A lone arginine stands out from a helix at this binding site, close to a nonpolar patch of alanine, leucine, proline and phenylalanine. The site belongs to a DUF2188 domain-containing protein from Sphingomonadaceae, and our binder is a nanobody of 121 residues.

The target: MYQIIGVQTNGKEVAVAATAKAAEALTHFRAAQNLPFAQIRVLSPDGQQISGFELSRRYDAEIRATMD

The starting nanobody: QVQLQESGGGLVQPGGSLRLSCAASGFTSRYSLWSWVRQAPGEGREWVSSIQDSGDSTWYADSVKGRFTIARDNVKNTLYLLMDSLKSDDTAVYYCAKYVERGRGRSYYYWGQGTQVTVSS

This is the structural model for those sequences.
Amino acid sequence: MYQIIGVQTNGKEVAVAATAKAAEALTHFRAAQNLPFAQIRVLSPDGQQISGFELSRRYDAEIRATMD
Amino acid sequence: QVQLQESGGGLVQPGGSLRLSCAASGFTSRYSLWSWVRQAPGEGREWVSSIQDSGDSTWYADSVKGRFTIARDNVKNTLYLLMDSLKSDDTAVYYCAKYVERGRGRSYYYWGQGTQVTVSS
Repeated sequence: MYQIIGVQTNGKEVAVAATAKAAEALTHFRAAQNLPFAQIRVLSPDGQQISGFELSRRYDAEIRATMD
Repeated sequence: QVQLQESGGGLVQPGGSLRLSCAASGFTSRYSLWSWVRQAPGEGREWVSSIQDSGDSTWYADSVKGRFTIARDNVKNTLYLLMDSLKSDDTAVYYCAKYVERGRGRSYYYWGQGTQVTVSS
């Protein structure tokens, strides 16, 4: 499961989404950008922190796979 | 275009309860996330809770966990925040917000004007 983690201004972390699909994870990542978090972190299904750019690349790969 | 209007705020005593509502007009269809955000006097905005429009997943700030419940009614296009065991620290203007994704790459944020909640003895 991808996890979208909001880091609050006091440093506490909260999970604000968990999903198997990069497309849904990207949607939640974008949704969280305008919420009052100091930082948004993304964890890949294997537990590694990835960038929003890498998440976008995985989304693109998923879209291409469904078009085939 | 989506418009949001909050209601249900008021003055309550510590330990009391309130239900906030946020009515949306201009309903949208793809992905959406509803949120409650509050701002206490002289402080920055604080995220309180979120709910997926299409699912049952809910999230809460630690400061409100176990006391607040977020809920939605998609038939009425309305978001709720049920607040129990209110404390003076909960005094704030409460805003609802909706993130909407329409088509590829287009996304929008909508905010209400806020409703005042005051917890005072």

Every structure and binding effect here is computed, and none is an experimental finding. Numbering runs sequentially along each chain rather than following an antibody scheme.

At the start, the binder's Tyr31 and Leu33 in CDR1, Gln52 in CDR2, and Tyr99, Glu101 and Tyr109 in CDR3 meet the helix, where Glu101 forms a salt bridge with that arginine, target Arg30. Framework residues Val37, Arg45 and Trp47 cover the adjoining target loop, while Trp47 and CDR2's Trp59 lie against a strand. Each candidate is built on and compared with the reference, the best design so far.

## Tyr31 and Gly105

Does p.Tyr31Val with p.Gly105Ser improve binding, or is it a liability? Neither; the pair is predicted to be neutral. The binder's Tyr31 rests against target Thr27, which the shorter valine only grazes, and position 105 in CDR3 makes no lasting contact either way. The ring's packing therefore seems dispensable. The starting design remains the reference.

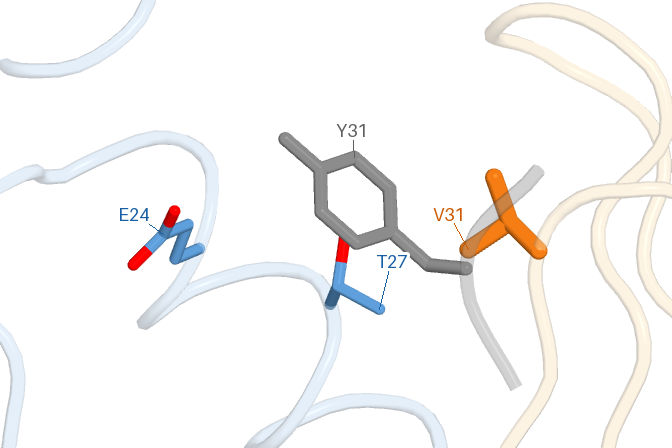
The edit p.Tyr31Val beside target Glu24 and Thr27, with the old side chain in gray, the new one in orange and target residues in blue. Dashes in these pictures mark polar contacts in a single prediction; the text goes by what most predictions agree on, which may be fewer bonds.

## Ser50 and Tyr99

Would p.Ser50Tyr with p.Tyr99Thr hurt the binder's grip? Yes, it is expected to weaken binding. In the reference, Ser50 in CDR2 brushes target Leu35, and Tyr99 lies against target Arg30 and Ala31. The candidate cannot be placed reliably on the target, so crowding at 50 and lost packing at 99 are only possibilities. We keep neither edit.

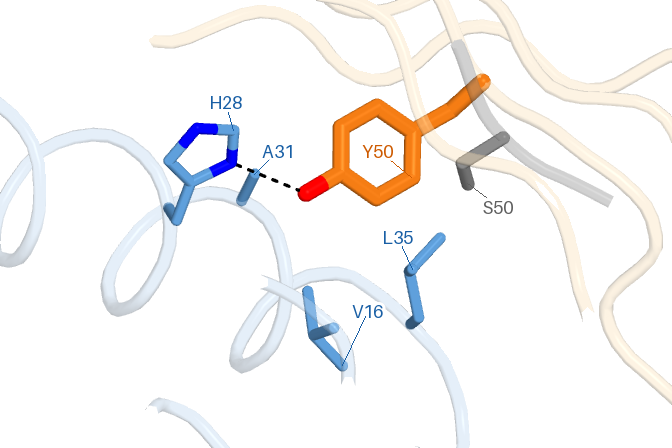
The edit p.Ser50Tyr with target Val16, His28, Ala31 and Leu35.

## Leu33

Does p.Leu33Val strengthen the binder's hold? Yes, modelled binding strengthens. Leucine at this CDR1 position meets target Ala31, whereas valine meets both Ala31 and His28. Elsewhere, the binder's Ser35 gains target Leu35, Tyr99 gains Thr27 and Tyr109 gains Arg30, although Trp47 loses target Leu35. A shorter nonpolar side chain plausibly lets the helix settle closer to the surrounding residues. Val33 enters the reference.

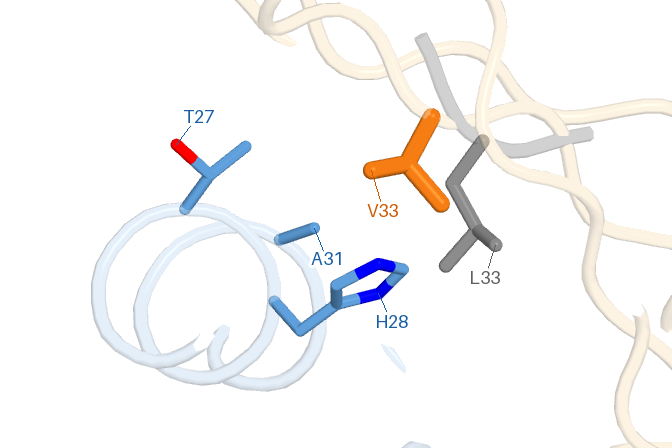
The edit p.Leu33Val with target Thr27, His28 and Ala31.

## Ser35 and Tyr109

Does p.Ser35Ile with p.Tyr109Gln reduce affinity? Yes, predicted affinity decreases. The reference has CDR1's Ser35 against target Leu35, while Tyr109 hydrogen-bonds to the backbone of target Arg30 and leans on Arg30, Ala31 and Asn34. No trustworthy arrangement emerges for the candidate. Glutamine may be a poor substitute for a broad ring, but the isoleucine could also be responsible. The reference stands.

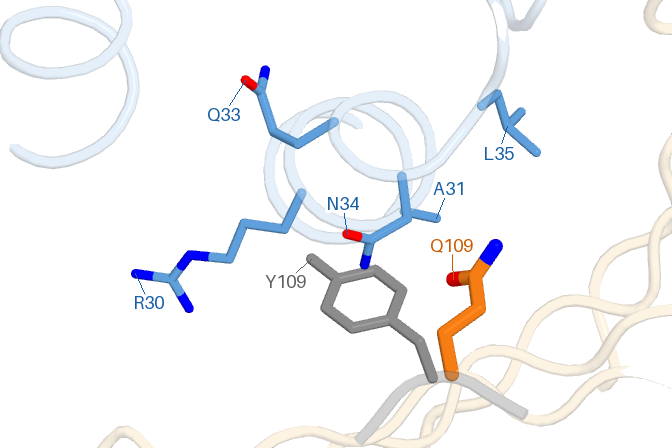
The edit p.Tyr109Gln with target Arg30, Ala31 and Asn34.

## Tyr31 and Ser107

What verdict would you give p.Tyr31Thr with p.Ser107Arg? Favourable; computed binding goes up. Threonine only skims target Thr27, where tyrosine rested. In CDR3, Ser107 has no stable partner, but arginine reaches target Arg30 and lies against it. That brings two positive charges together. Arginines can stack, and the binder's Glu101 may offset the repulsion, though we cannot tell which edit earns the gain. Both are carried forward.

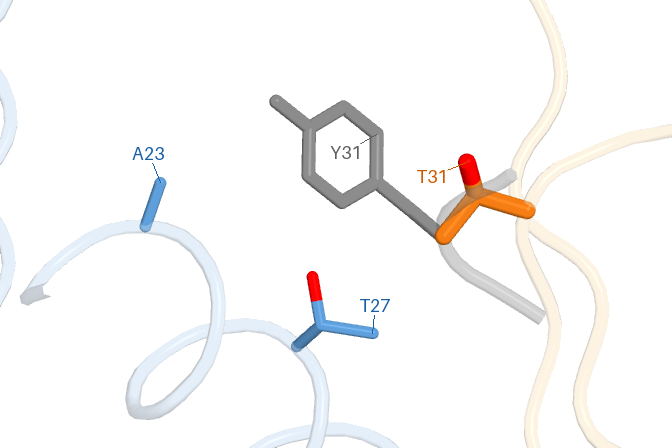
The edit p.Tyr31Thr with target Ala23 and Thr27.

## Ser50 and Tyr109

Is p.Ser50Val with p.Tyr109His an improvement or a liability? It is predicted to be a severe liability. Valine replaces a small polar residue at the edge of target Leu35. Histidine replaces the tyrosine that bonds to the target's Arg30 backbone and covers Ala31 and Asn34. Its shorter reach may matter, but the candidate's placement is too uncertain to reveal new contacts. Both edits are dropped.

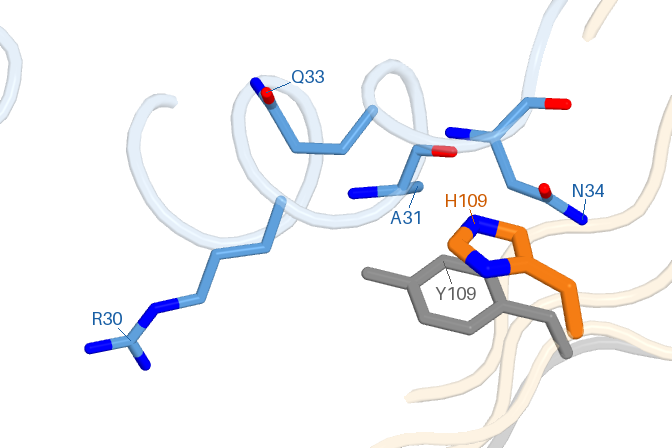
The edit p.Tyr109His, overlaid on the reference pose, with target Arg30, Ala31 and Asn34.

## Ser35 and Tyr99

Would p.Ser35Thr with p.Tyr99His loosen the grip? Yes, modelled binding weakens sharply. Threonine adds just a methyl group where serine meets target Leu35, and histidine puts a smaller, more polar ring where tyrosine meets target Arg30 and Ala31. Even these modest changes leave no dependable model of the complex, suggesting that at least one position needs a close fit. We retain the reference.

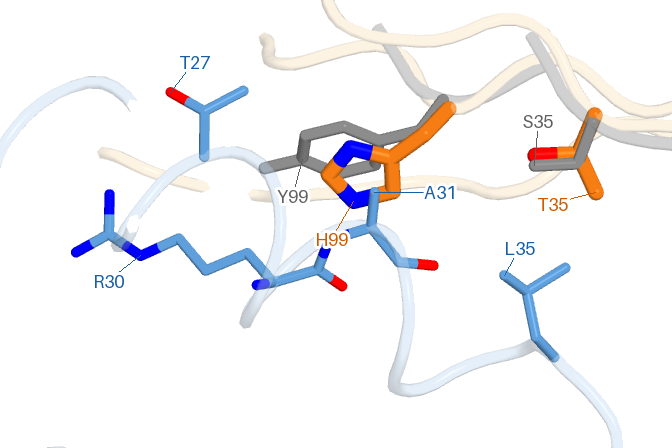
The edits p.Tyr99His and p.Ser35Thr, overlaid on the reference pose, with target Thr27, Arg30, Ala31 and Leu35.

## Ser35 and Glu101

Does p.Ser35Leu with p.Glu101His strengthen the hold? No, predicted binding gets much weaker. Histidine cannot supply the negative charge that Glu101 offers target Arg30, and leucine needs more room than serine beside target Leu35. Either could explain the loss, since the candidate has no convincing bound position to inspect. Neither edit is kept.

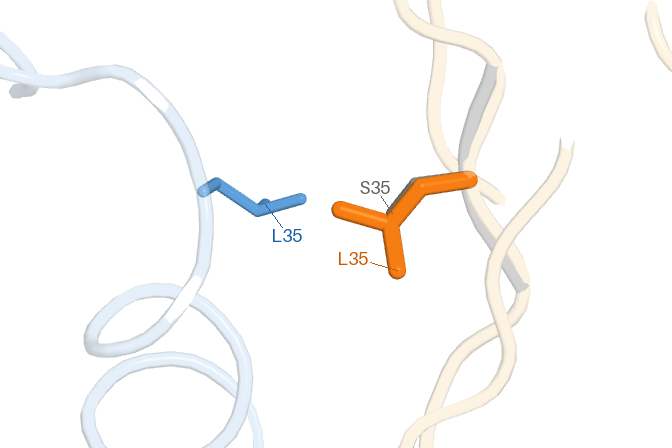
The edit p.Ser35Leu, overlaid on the reference pose, with target Leu35.

## Ser50 alone

Does p.Ser50Gly reduce affinity? Yes, computed affinity falls steeply. Serine makes only glancing contact with target Leu35, yet with glycine the binder can no longer be docked with confidence. So faint a contact does not explain the result. Perhaps serine supports the shape of CDR2, which flexible glycine would do less well. Ser50 stays.

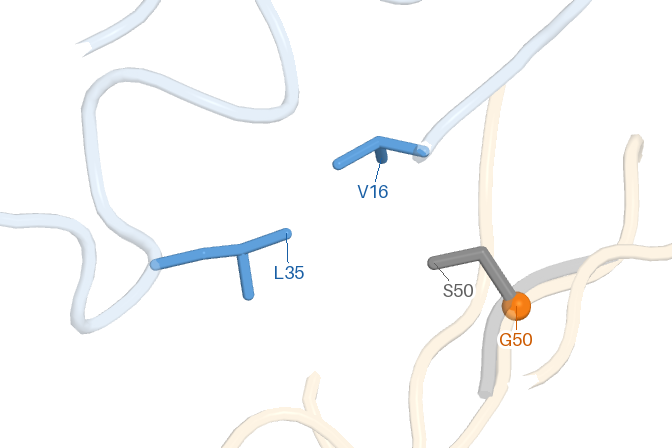
The edit p.Ser50Gly, overlaid on the reference pose, with target Val16 and Leu35.

## Gln52

How would you judge p.Gln52Phe? Favourably; binding is predicted to rise. Glutamine lies against target Glu24 and His28 and hydrogen-bonds to the histidine. Phenylalanine gives up that bond, keeps both neighbours and adds target Thr27. A broad, rigid ring along the helix appears to be worth more here than a hydrogen bond that water could also supply. Phe52 joins the reference.

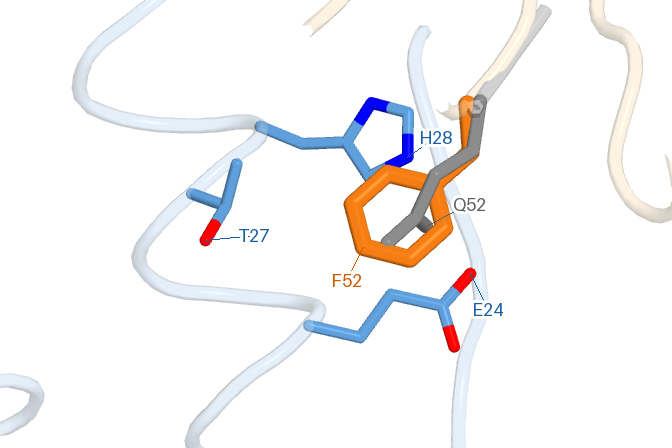
The edit p.Gln52Phe with target Glu24, Thr27 and His28.

## Ser35 and Glu101 again

Does p.Ser35Gly with p.Glu101Arg help binding or harm it? It harms predicted binding greatly. In the reference, Glu101 hydrogen-bonds to target Thr27 and pairs with target Arg30. Arginine reverses that charge in a region already holding the binder's Arg107, while glycine removes the side chain facing target Leu35. Repulsion is a reasonable guess, but the bound geometry is unresolved and two things change at once. Both edits are discarded.

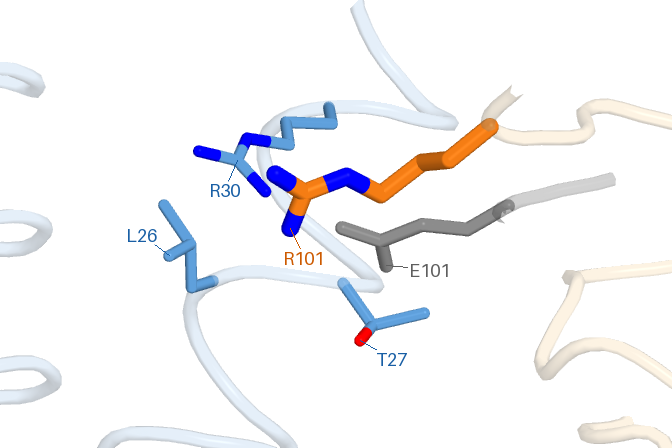
The edit p.Glu101Arg, overlaid on the reference pose, with target Leu26, Thr27 and Arg30.

## Tyr99 and Tyr109

Would p.Tyr99Gly with p.Tyr109Ala hurt the grip? Yes, it is expected to weaken binding drastically. Tyr99 spans target Thr27, Arg30 and Ala31, while Tyr109 meets Asn34 and bonds to the Arg30 backbone. Removing both rings probably strips away much of the surface CDR3 presents to the helix, and no credible pose remains. The reference is unchanged.

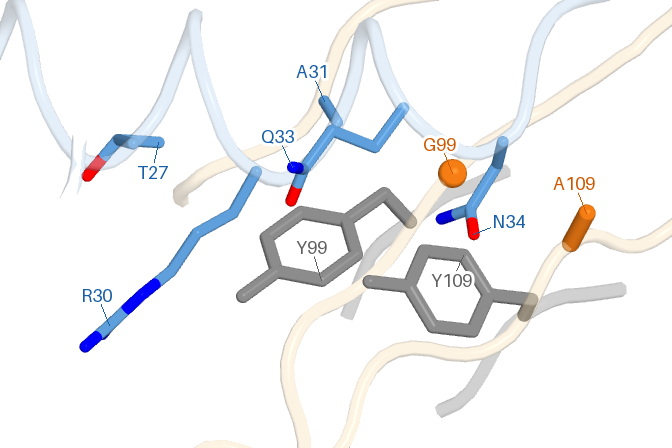
The edits p.Tyr109Ala and p.Tyr99Gly with target Thr27, Arg30, Ala31 and Asn34.

## Thr31 and Arg107

Does p.Thr31Ile with p.Arg107Thr tighten the hold? No, modelled binding stays roughly where it was. Isoleucine grazes target Thr27 just as threonine does. Position 107 loses touch with target Arg30, and Glu101's salt bridge disappears too. The contacts do not explain why this costs so little, but it cautions us against calling Arg107 or the bridge essential. We keep Thr31 and Arg107.

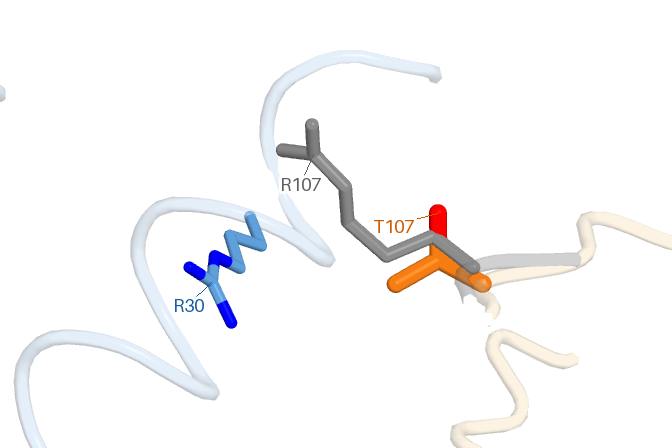
The edit p.Arg107Thr with target Arg30.

## Gly55 and Asp56

Does p.Gly55Thr with p.Asp56Gly lower affinity? No, predicted affinity increases. Neither original CDR2 residue has a steady partner on the target. Afterwards, Thr55 just reaches target Glu24, and Gly56 remains free. Removing a negative charge from a loop near that glutamate might help, as might a change in the loop's shape, but the slight new contact settles little. Both edits enter the reference.

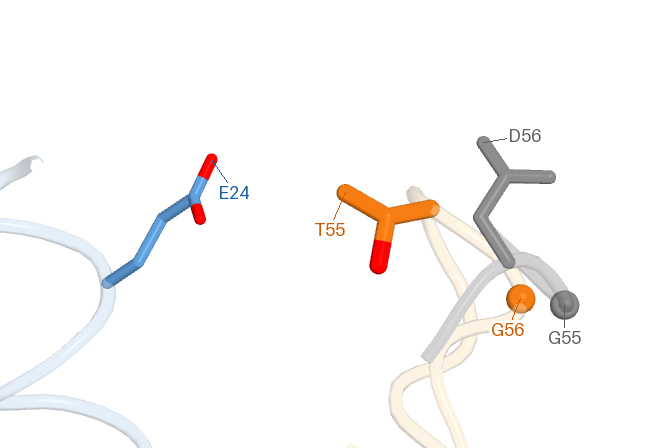
The edits p.Gly55Thr and p.Asp56Gly with target Glu24, the earlier binder overlaid on the new pose.

## Tyr99 and Tyr109 again

What is your verdict on p.Tyr99Leu with p.Tyr109Ser? Strongly unfavourable; computed binding drops a long way. Leucine keeps target Ala31 and picks up Asn34 but gives up Thr27 and Arg30. Serine loses the backbone hydrogen bond and scarcely reaches target Asn34. Farther off, the binder's Ser35 loses target Leu35, Trp47 loses Pro36, and Phe52 trades Glu24 for Ala31. Together, the tyrosines seem to position the whole interface, and both stay.

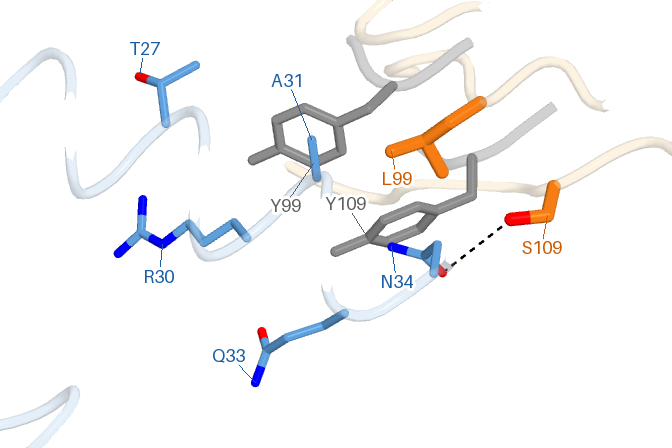
The edits p.Tyr99Leu and p.Tyr109Ser with target Thr27, Arg30, Ala31 and Asn34.

## Arg104 and Tyr109

Does p.Arg104Ser with p.Tyr109Phe improve binding, or is it a liability? Neither; the prediction is neutral. Position 104 in CDR3 has no lasting contact in either form. Phenylalanine loses the bond to the target's Arg30 backbone, keeps Asn34 and exchanges Ala31 for Leu35. In the framework, Trp47 loses target Leu35 and Pro36, and Trp111 loses Asn34. That all this is tolerated suggests the ring at 109 matters more than its hydroxyl. The reference stays as it is.

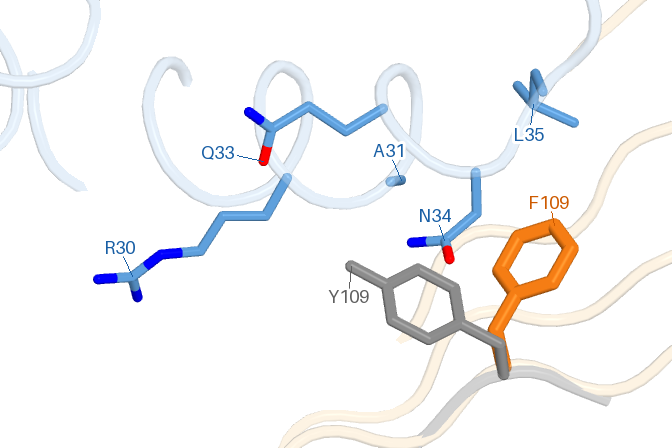
The edit p.Tyr109Phe with target Arg30, Ala31, Asn34 and Leu35.

## Phe52 and Arg107

Would p.Phe52His with p.Arg107Tyr hurt the grip? Yes, modelled binding weakens. Phenylalanine covers target Glu24, Thr27 and His28, whereas histidine retains only His28. Tyrosine at 107 still lies against target Arg30, but Glu101's salt bridge is lost. Since an earlier candidate tolerates losing both Arg107 and that bridge, suspicion falls on position 52, without proof. Neither edit is adopted.

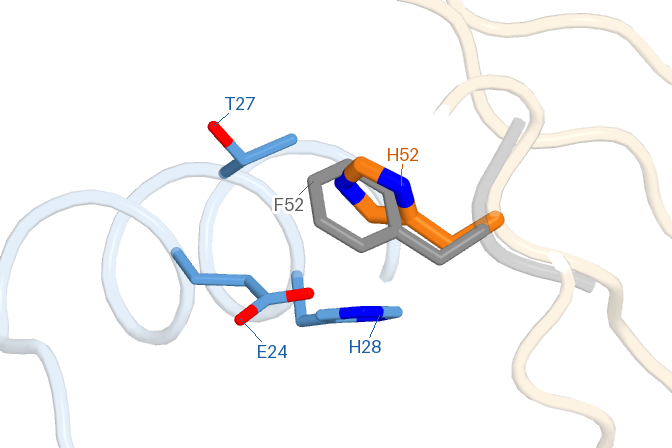
The edit p.Phe52His with target Glu24, Thr27 and His28.

## The binder's Arg30 and Thr58

Does p.Arg30Gly with p.Thr58Ser strengthen the hold? Yes, binding is predicted to strengthen. Neither the binder's position 30 in CDR1 nor its position 58 in CDR2 contacts the target steadily, before or after, and Phe52 actually loses target Thr27. The contacts leave this gain unexplained, though an effect on loop shape is possible. Both edits are carried forward.

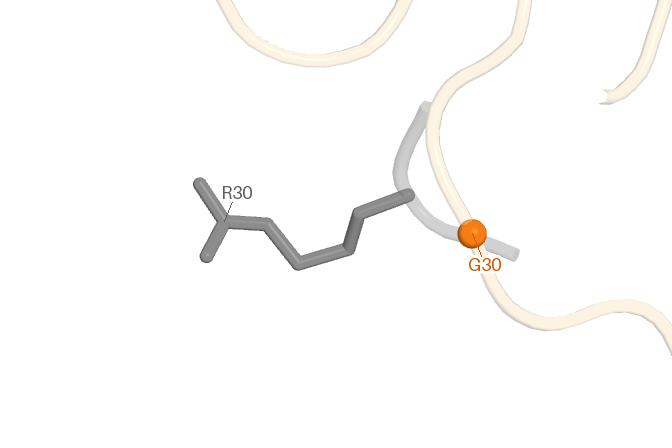
The binder edit p.Arg30Gly, the earlier binder overlaid on the new pose, with no target residue near enough to draw.

## What the target asks of a binder

The best design combines p.Arg30Gly, p.Tyr31Thr, p.Leu33Val, p.Gln52Phe, p.Gly55Thr, p.Asp56Gly, p.Thr58Ser and p.Ser107Arg. Its interface is modelled with confidence, and its predicted binding is far better than that of the start.

Its sequence: QVQLQESGGGLVQPGGSLRLSCAASGFTSGTSVWSWVRQAPGEGREWVSSIFDSTGSSWYADSVKGRFTIARDNVKNTLYLLMDSLKSDDTAVYYCAKYVERGRGRRYYYWGQGTQVTVSS

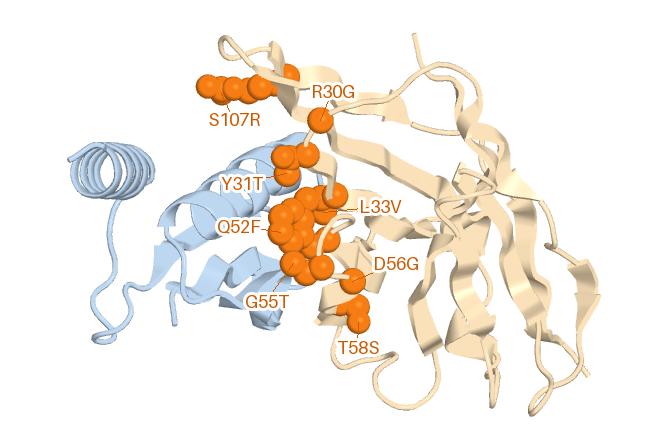
The whole final complex, with the target in pale blue, the binder in pale orange and side chains that differ from the start as orange spheres.

So what would you offer this target? The predictions favour aromatic rings along its helix: Phe52 against target Glu24 and His28, Tyr99 against Arg30 and Ala31, and tyrosine or phenylalanine at 109 beside Asn34. They prefer compact valine to leucine at 33, facing target Ala31. The binder's Val37, Arg45, Trp47, Trp59 and Trp111 complete the interface over the loop, strand and end of the helix, although no edit tests them.

The predictions also favour keeping glutamate at 101, facing target Thr27 and Arg30, and serine at 35 and 50, near target Leu35. Of these, only Ser50 is tested alone. Positions 31 and 107 appear more forgiving, and the edits at binder positions 30, 55, 56 and 58 help as pairs despite making little or no contact.

To preserve predicted binding, avoid shrinking the rings at 99 and 109, replacing the acid at 101, or assuming that a small serine with a faint contact is free to change.